# Changing side chains in a minibinder against an Oceanobacillus NERD domain-containing protein

The target is a NERD domain-containing protein from Oceanobacillus.

Target sequence, possibly one domain of the protein: MRADFTEKEIIEQHYSKSHRHFLGMTSVDFSLKAIGASYTILHEVYIKVENQYLEVDNLIITPYTIYIIDVNNDIVEPAFEFTSEQIQNVPYKPKLIIEELFPFQQLEFKKIQLQKWLESQDIHHLSIEAFIVISDPKIMMKIMQDTVPMNDSVVMVNKLHKTITDTEEKKSVHSPKIDHQKLGDRLKSVCKKKKINIMKKYSIKEGDVLTGVGCPECGKLGMIRHNGKWQCQSCEHNSKHAHRQALMDYYYIFQRSLTNREASRWLHVKSRHIVKHLLKHANYVFNKKQQKWFLK

Starting binder sequence: SQKEKDEREEQRLIEEILRLFRLINENWAEYVRLKKQGDGPEIKRRAAEAFDRVGRYKGEFEKALERLFKLWDEMARRQ

Here is the predicted structure of the unmutated complex.
């Protein structure tokens, strides 16, 4: 069985995708630098619309237009048929697949959700534009060469500023201005923090997650606690505080409090007294009623 | 045998997923085409219907993928 290997692959895919998304977001921020002084820009918008959530990487609010800017360098090329071989190579979580396979459909859904929210705020004449921003010229070339519905929604990151400026020039001729800063403040006031539960999102079972303290030098799990230090059994590196990252990994993955038993299993430390000491020095506080440690 | 039963269900799910992928894209293309034709009430109605089909087929696609991944997990555990 490959359950522990499978769960490691899913977690690694999530980290790799997050890194690519961060690089894409950084490119968008740079491209929008000159615009930011003139308009309102919101990042990581997460708001409830009816019984669903609208999630947008970037919203740009101008006096005439609100822009949904979705960063996606993982678009599966629309001209590709989805084959049985591709299914076998797809990540194990359907949500991740949907975002890569149906980016235009998802973007249109976000436009509809934003329109509904604006209407609920008695804003009926503000235009909504939506773009998928990419940085890979190979993907862009294939999208523009094929007859892909809505391919005019795709913008190279280095063309984003001009695309917005041109759109604003066109809309300014006949549209009344709106207070873009006031609208941005209203959006911020209802925006919620997205809580991500990795285990639920990817259907990862607890028993399939590898345990142990990772070596800060070589990255291998299984450091041994001895004489107030962690020692890597592969590269012999010593660390006093390597458990802190391991506990942050636990919190990131499980997003819950933990018992002494769970911490003992996670850190590969059998002594209750050592576990208690490590937790206290990693900003955990013990709750006597629940018999669990909580991150401050 | 259970292996033959699992393999038949796997093939059925893969075929369903491929069918749904095609249906999603066909209805999406229809939606886009109708949106380009204009804003008359009949065109708006047809576009809304096409987009509704996109959403429904996408939901079925997600369910079929979840079932396939669950089946693969069960098959792996049986070995």
């Amino acid at each position: 069985m490959r359950a522990d290997f499978t769960e490691k692959e899913i977690i690694e895919q999530h980290y790799s995708k997050s890194h690519r998304h961060f690089l894409g977001m950084t490119s968008v921020d740079f491209s929008l630098k000159a615009i930011g002084a003139s308009y309102t820009i919101l990042h990581e918008v997460y708001i409830k619309v009816e019984n669903q959530y609208l999630e947008v990487d970037n919203l740009i609010i101008t006096p005439y237009t609100i822009y949904i800017i979705d960063v996606n360098n993982d678009i599966v090329e629309p001209a590709f048929e989805f084959t049985s071989e591709q299914i076998q190579n797809v990540p194990y979580k359907p949500k991740l697949i949907i975002e890569e396979l149906f980016p235009f459909q998802q973007l249109e859904f976000k436009k509809i959700q934003l329109q509904k929210w604006l209407e609920s705020q008695d804003i009926h004449h503000l235009s909504i534009e939506a773009f998928i921003v990419i940085s890979d010229p190979k993907i862009m070339m294939k999208i523009m060469q094929d007859t892909v519905p809505m391919n005019d929604s795709v913008v190279m990151v280095n063309k984003l500023h001009k695309t917005i400026t041109d759109t604003e020039e066109k809309k300014s001729v006949h549209s009344p201005k709106i207070d873009h800063q006031k609208l941005g403040d209203r959006l911020k006031s209802v925006c919620k923090k997205k809580k991500i539960n990795i285990m639920k999102k990817y259907s990862i079972k607890e028993g399939d997650v590898l345990t142990g303290v990772g070596c800060p030098e070589c990255g291998k799990l299984g450091m041994i606690r001895h004489n107030g230090k962690w020692q890597c059994q592969s590269c012999e590196h010593n660390s006093k505080h390597a458990h802190r990252q391991a506990l942050m990994d636990y919190y990131y993955i499980f997003q819950r409090s933990l018992t002494n038993r769970e911490a003992s299993r996670w850190l590969h430390v059998k002594s209750r007294h050592i576990v208690k000491h490590l937790l206290k020095h990693a900003n955990y506080v013990f709750n006597k009623k629940q018999q669990k440690w909580f991150l401050k | 045998s259970q292996k033959e039963k699992d393999e038949r269900e796997e093939q059925r799910l893969i075929e369903e997923i491929l069918r749904l992928f095609r249906l999603i894209n066909e209805n999406w293309a229809e939606y886009v085409r109708l949106k380009k034709q204009g804003d008359g009430p009949e065109i708006k109605r047809r576009a809304a219907e096409a987009f509704d089909r996109v959403g429904r087929y996408k939901g079925e696609f997600e369910k079929a993928l979840e079932r396939l991944f669950k089946l693969w997990d069960e098959m792996a555990r049986r070995q």

All structures and effects described here are computed rather than measured, so real binding may differ.

## F21P and A29Y

Both changes fall in the binder's first helix, where F21 rests against target F82, L101 and F102, and A29 grazes target P149. Introducing F21P and A29Y lowers the predicted affinity for the target.

Y29 settles against target P149, but P21 only brushes target F80 and F102. Proline removes an aromatic ring from a hydrophobic patch and tends to distort helices, which probably outweighs anything the tyrosine adds. The starting design is kept.

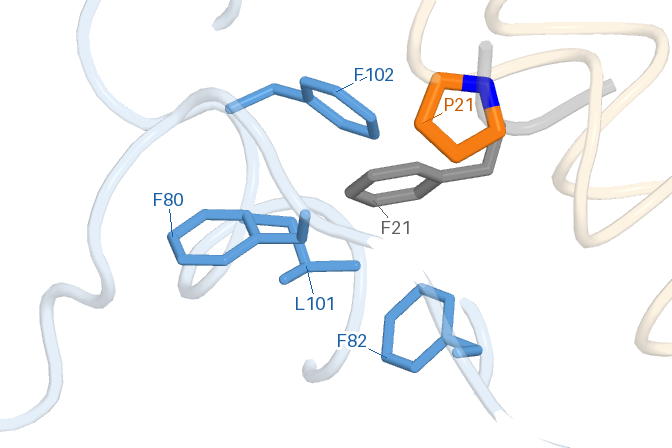
F21P beside target F80, F82, L101 and F102, with the old side chain gray, the new one orange and target residues blue. Dashes in these pictures mark polar contacts in a single prediction; the discussion ignores those that don't recur across predictions.

## F51W and E66K

In the binder's second helix, F51 lies against target E108, F109 and I112, and E66 meets target P94. The predicted affinity conferred by F51W and E66K trails far behind that of the starting design.

W51 keeps the same partners, but K66 has no lasting contact. The binder shifts, its W28 losing target P149 and its V32 losing P149 and M150. The larger indole may push the binder out of position, although the charge reversal could also contribute. Neither change is kept.

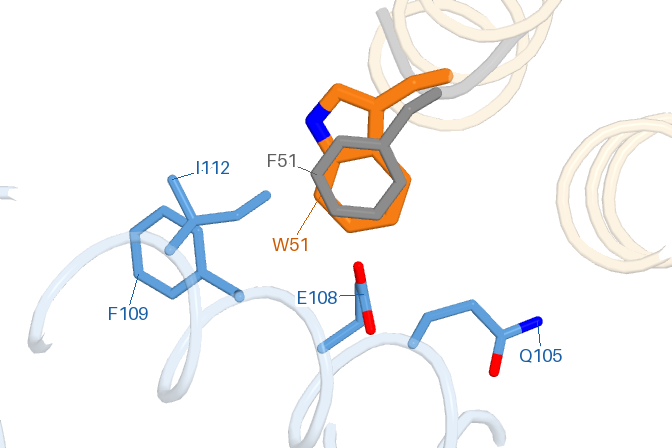
F51W beside target Q105, E108, F109 and I112.

## V54M and F61Y

On the second helix, binder V54 touches target Q105, while F61 sits among target F82, I98, L101 and F102. For the V54M and F61Y variant, the modelled strength of binding shrinks.

M54 still reaches Q105, but Y61 retains only I98 and F102, and binder K58 loses its hydrogen bond to target Q106. A hydroxyl is plausibly unwelcome in so nonpolar a site, though the longer methionine may share the blame. The starting design stays.

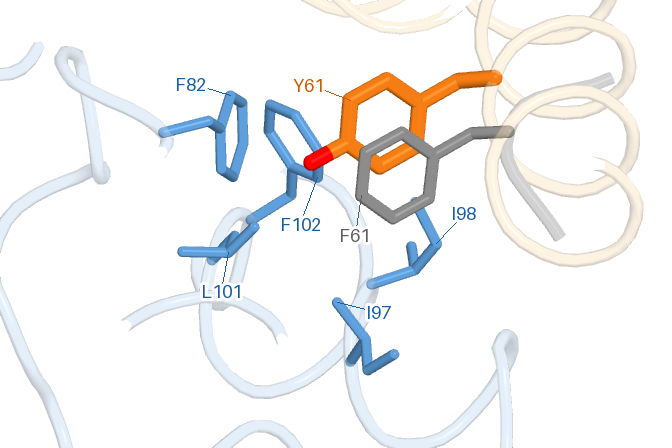
F61Y among target F82, I97, I98, L101 and F102.

## E62K and F69L

Farther along that helix, binder E62 contacts target P94 and I98, and F69 leans on target K93 and P94. The prediction for E62K with F69L is greatly reduced binding.

The binder can no longer be placed reliably, so there are no new contacts to explain the result. A lysine near target K93 and K95 might be repelled, and leucine offers less surface than phenylalanine. Both changes are dropped.

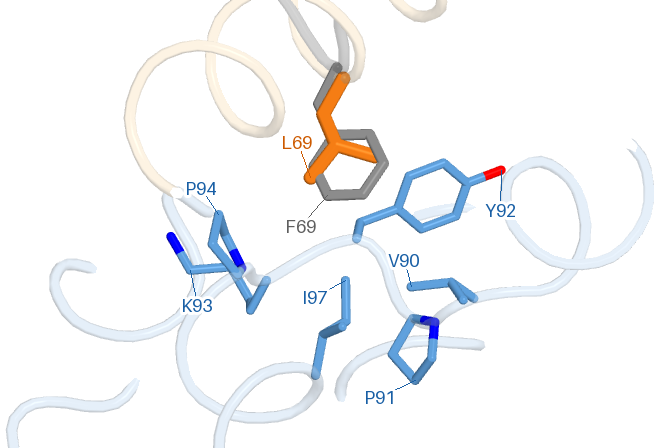
F69L, overlaid on the earlier design's pose, near target Y92, K93 and P94.

## L18I and F61I

Binder L18, in the first helix, touches target F82, T83 and I87, while F61 in the second covers target F82, I98, L101 and F102. With L18I and F61I, the binder is expected to bind the target much less readily.

I18 trades target F82 for S84, I61 holds only I98, and binder W72 loses target I87. Neither new side chain reaches F82, which suggests that hydrophobicity is not enough without the shape to match. The variant is set aside.

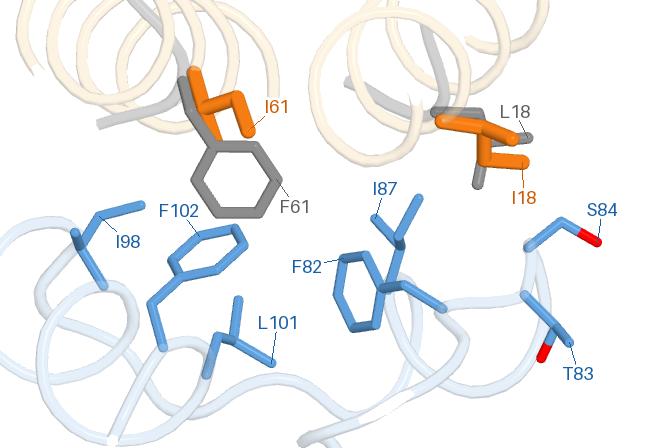
L18I and F61I with target F82, T83, S84, I87, I98, L101 and F102.

## V32T and F51A

V32, in the binder's first helix, meets target P149 and M150, and F51 in the second meets target E108, F109 and I112. Introducing V32T and F51A sharply lowers the computed affinity.

No dependable arrangement of the complex emerges, so the reason is uncertain. Alanine removes most of a large side chain and threonine swaps a methyl group for a hydroxyl, so both could weaken nonpolar packing at this end of the interface. Neither is carried forward.

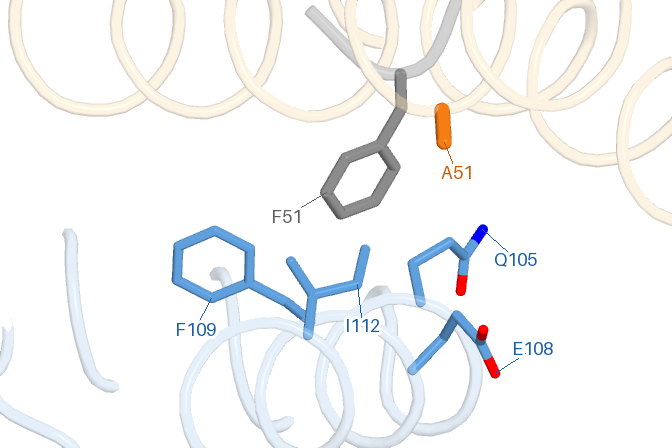
F51A beside target Q105, E108, F109 and I112.

## F21L and R77Q

Binder F21 contacts target F82, L101 and F102, whereas R77, near the end of the second helix, has no stable partner on the target. The affinity predicted for F21L and R77Q falls far below that of the starting design.

L21 keeps F82 and F102 but misses L101, and Q77 remains free. Binder N25 gains hydrogen bonds to the backbone of target A79 and F80, yet binder F61 loses target F82 and W72 loses target I87. The missing ring at position 21 is the likelier cause, and the starting design stands.

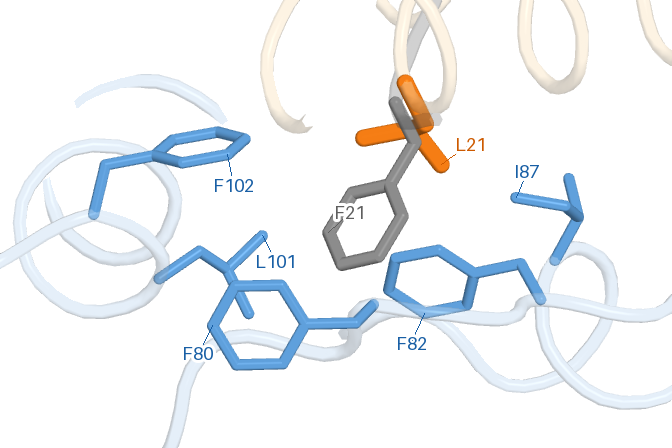
F21L among target F80, F82, I87, L101 and F102.

## F61Q and A76Y

Binder F61 occupies the patch of target F82, I98, L101 and F102, while A76, late in the same helix, makes no regular contact. For the F61Q and A76Y variant, the predicted strength of binding shrinks greatly.

The binder adopts a different pose, with Q61 just skimming target E100 and Y76 finding no partner. A polar amide probably cannot replace the ring as a hydrophobic anchor. Both changes are discarded.

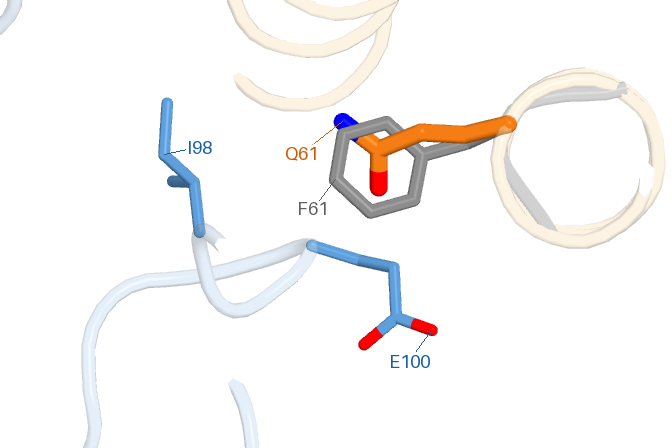
F61Q near target I98 and E100, with the earlier binder overlaid on the variant's pose.

## F51M and K58Q

In the second helix, binder F51 touches target E108, F109 and I112, while K58 lies along target I98 and F102 and hydrogen-bonds to Q106. The prediction for F51M with K58Q is enhanced binding.

M51 preserves the contacts of the phenylalanine. Q58 gives up I98 but keeps F102 and the bond to Q106. These contacts do not explain the gain. Flexible methionine may fit more comfortably, or neutral glutamine may cost less to bury than lysine. Both changes are carried forward in the best design so far.

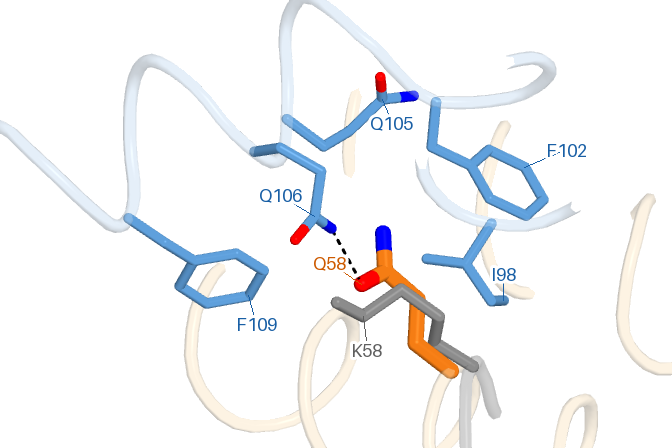
K58Q beside target I98, F102, Q105, Q106 and F109.

## F21L and Q58M

In the updated binder, F21 touches target F80, F82 and F102, and Q58 touches target F102 and hydrogen-bonds to Q106. With F21L and Q58M, the binder is predicted to bind less readily.

L21 loses F80. M58 spreads over target F102, Q105, Q106 and F109 but lacks the hydrogen bond. Elsewhere, gains include a salt bridge from binder D52 to target K116, while binder V32 and V54 lose target P149 and F109, respectively. The added contacts apparently fail to make up for the ring and the amide, and the variant is dropped.

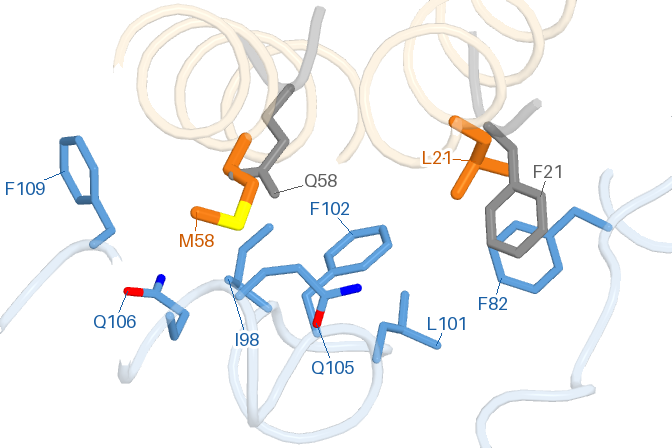
Q58M and F21L with target F82, F102, Q105, Q106 and F109.

## Y31D and E66Q

Y31, in the binder's first helix, rests on target E108 and hydrogen-bonds to it, and binder E66 touches target P94. Introducing Y31D and E66Q lowers the expected affinity by a wide margin.

The binder's position becomes too uncertain for contacts to be read. Aspartate would put a negative charge near E108 in place of a hydrogen-bond donor, a plausible cause, though E66Q may also matter. Neither change is kept.

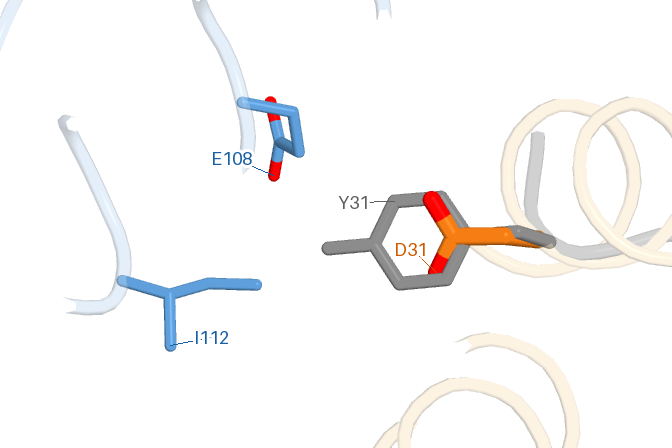
Y31D, overlaid on the earlier design's pose, near target E108 and I112.

## F21H and I24V

Binder F21 contacts target F80, F82 and F102, and I24, a helical turn away, also meets F102. The predicted affinity conferred by F21H and I24V roughly equals that of the best design so far.

H21 retains F82 and F102, and V24 retains F102. Binder N25 gains a hydrogen bond to target Q105, and binder F69 reaches target P91. Histidine's flat ring may preserve a fit that leucine and proline cannot. With no clear gain, the variant is not adopted.

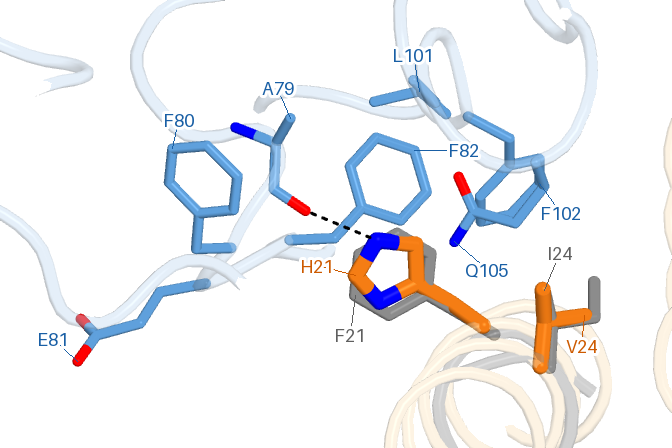
F21H and I24V with target F80, F82, L101, F102 and Q105.

## W28F and G40S

W28, in the binder's first helix, lies against target F104, Q105, E108 and M150, while G40 sits in a binder loop without lasting target contact. For the W28F and G40S variant, the computed strength of binding grows.

F28 keeps those partners and adds target P149, and S40 stays off the interface. Binder N25 forms a hydrogen bond to target Q105, although binder Q58 loses target F102. The smaller ring probably seats better, but an effect of serine on the loop cannot be excluded. Both changes join F51M and K58Q in the best design so far.

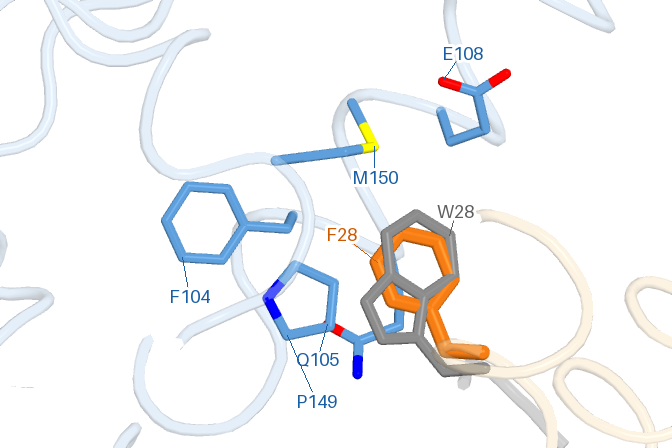
W28F among target F104, Q105, E108, P149 and M150.

## Y31I and F61T

Binder Y31 touches and hydrogen-bonds to target E108, and F61 nestles among target F82, I98, L101 and F102. The prediction for Y31I with F61T is much weaker binding.

I31 has no consistent partner and T61 reaches only I98. Binder F28 and V32 both lose target P149, and F28 also loses M150. New contacts, including a salt bridge from binder K35 to target E108, seem unable to offset the loss of both rings. The best design so far is unchanged.

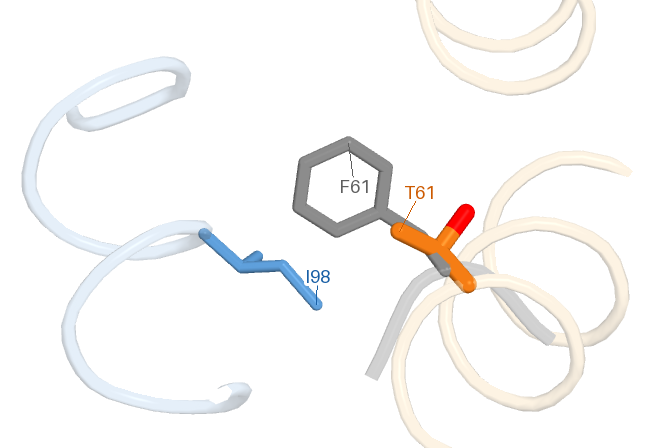
F61T near target I98, with the earlier binder overlaid on the variant's pose.

## V54S and D73V

In the second helix, binder V54 touches target Q105 and F109, while D73 has no persistent contact. With V54S and D73V, the binder is expected to bind far less readily.

S54 hydrogen-bonds to Q105 but leaves F109, and V73 only grazes target E7. Binder N25 loses its own bond to Q105 and binder F28 loses target P149, although binder F69 picks up target I10 and Y202. Serine may sacrifice nonpolar packing merely to exchange one hydrogen bond for another, and valine at 73 may also weaken the helix. Neither change is kept.

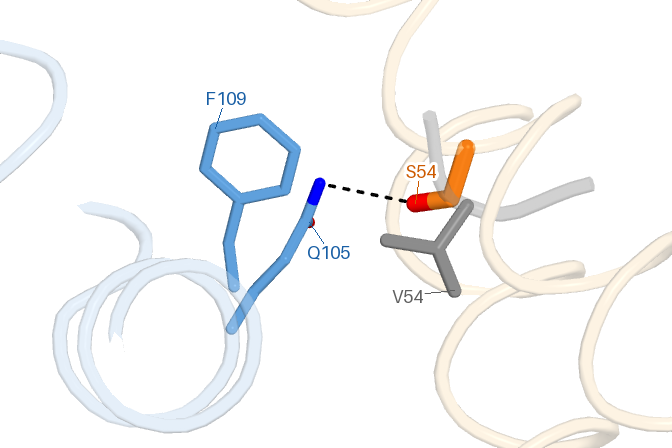
V54S beside target Q105 and F109.

## The design with W28F, G40S, F51M and K58Q

The best design overall carries W28F, G40S, F51M and K58Q, and is predicted to bind far better than the starting design.

Final binder sequence: SQKEKDEREEQRLIEEILRLFRLINENFAEYVRLKKQGDSPEIKRRAAEAMDRVGRYQGEFEKALERLFKLWDEMARRQ

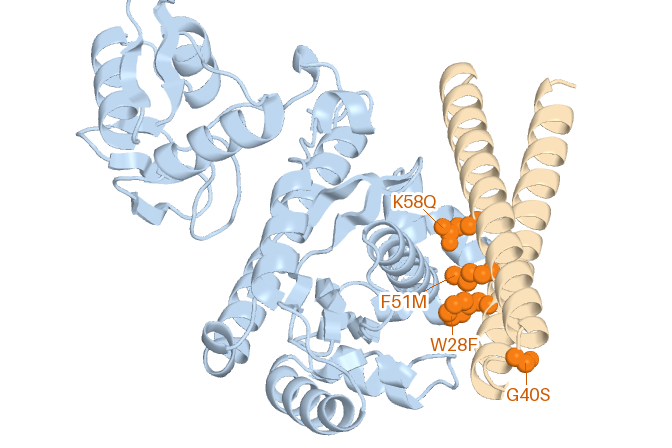
The whole final complex, with the target pale blue, the binder pale orange and side chains that differ from the start as orange spheres.

## What this target wants from a binder

Every variant pairs two changes, so preferences at single positions are inferences. The predictions favor aromatic rings at binder positions 21 and 61, facing the hydrophobic patch of target F82, I98, L101 and F102. Phenylalanine suits both, and histidine appears tolerable at 21 alongside V24. Binder L18 and W72 extend the interface over target I87, while E66 and F69 cover target P94.

Around target F104 to F109, P149 and M150, the predictions favor nonpolar side chains of fitting size: binder F28, V32, M51 and V54. Neutral polar groups supply the hydrogen bonds, from binder N25, Y31 and Q58 to target Q105, E108 and Q106, respectively.

The predictions disfavor proline or leucine at binder position 21, smaller or more polar residues at 61, tryptophan or alanine at 51, serine at 54, and loss of the tyrosine at 31. In these models, a new salt bridge or hydrogen bond elsewhere does not rescue a variant that gives up its central packing.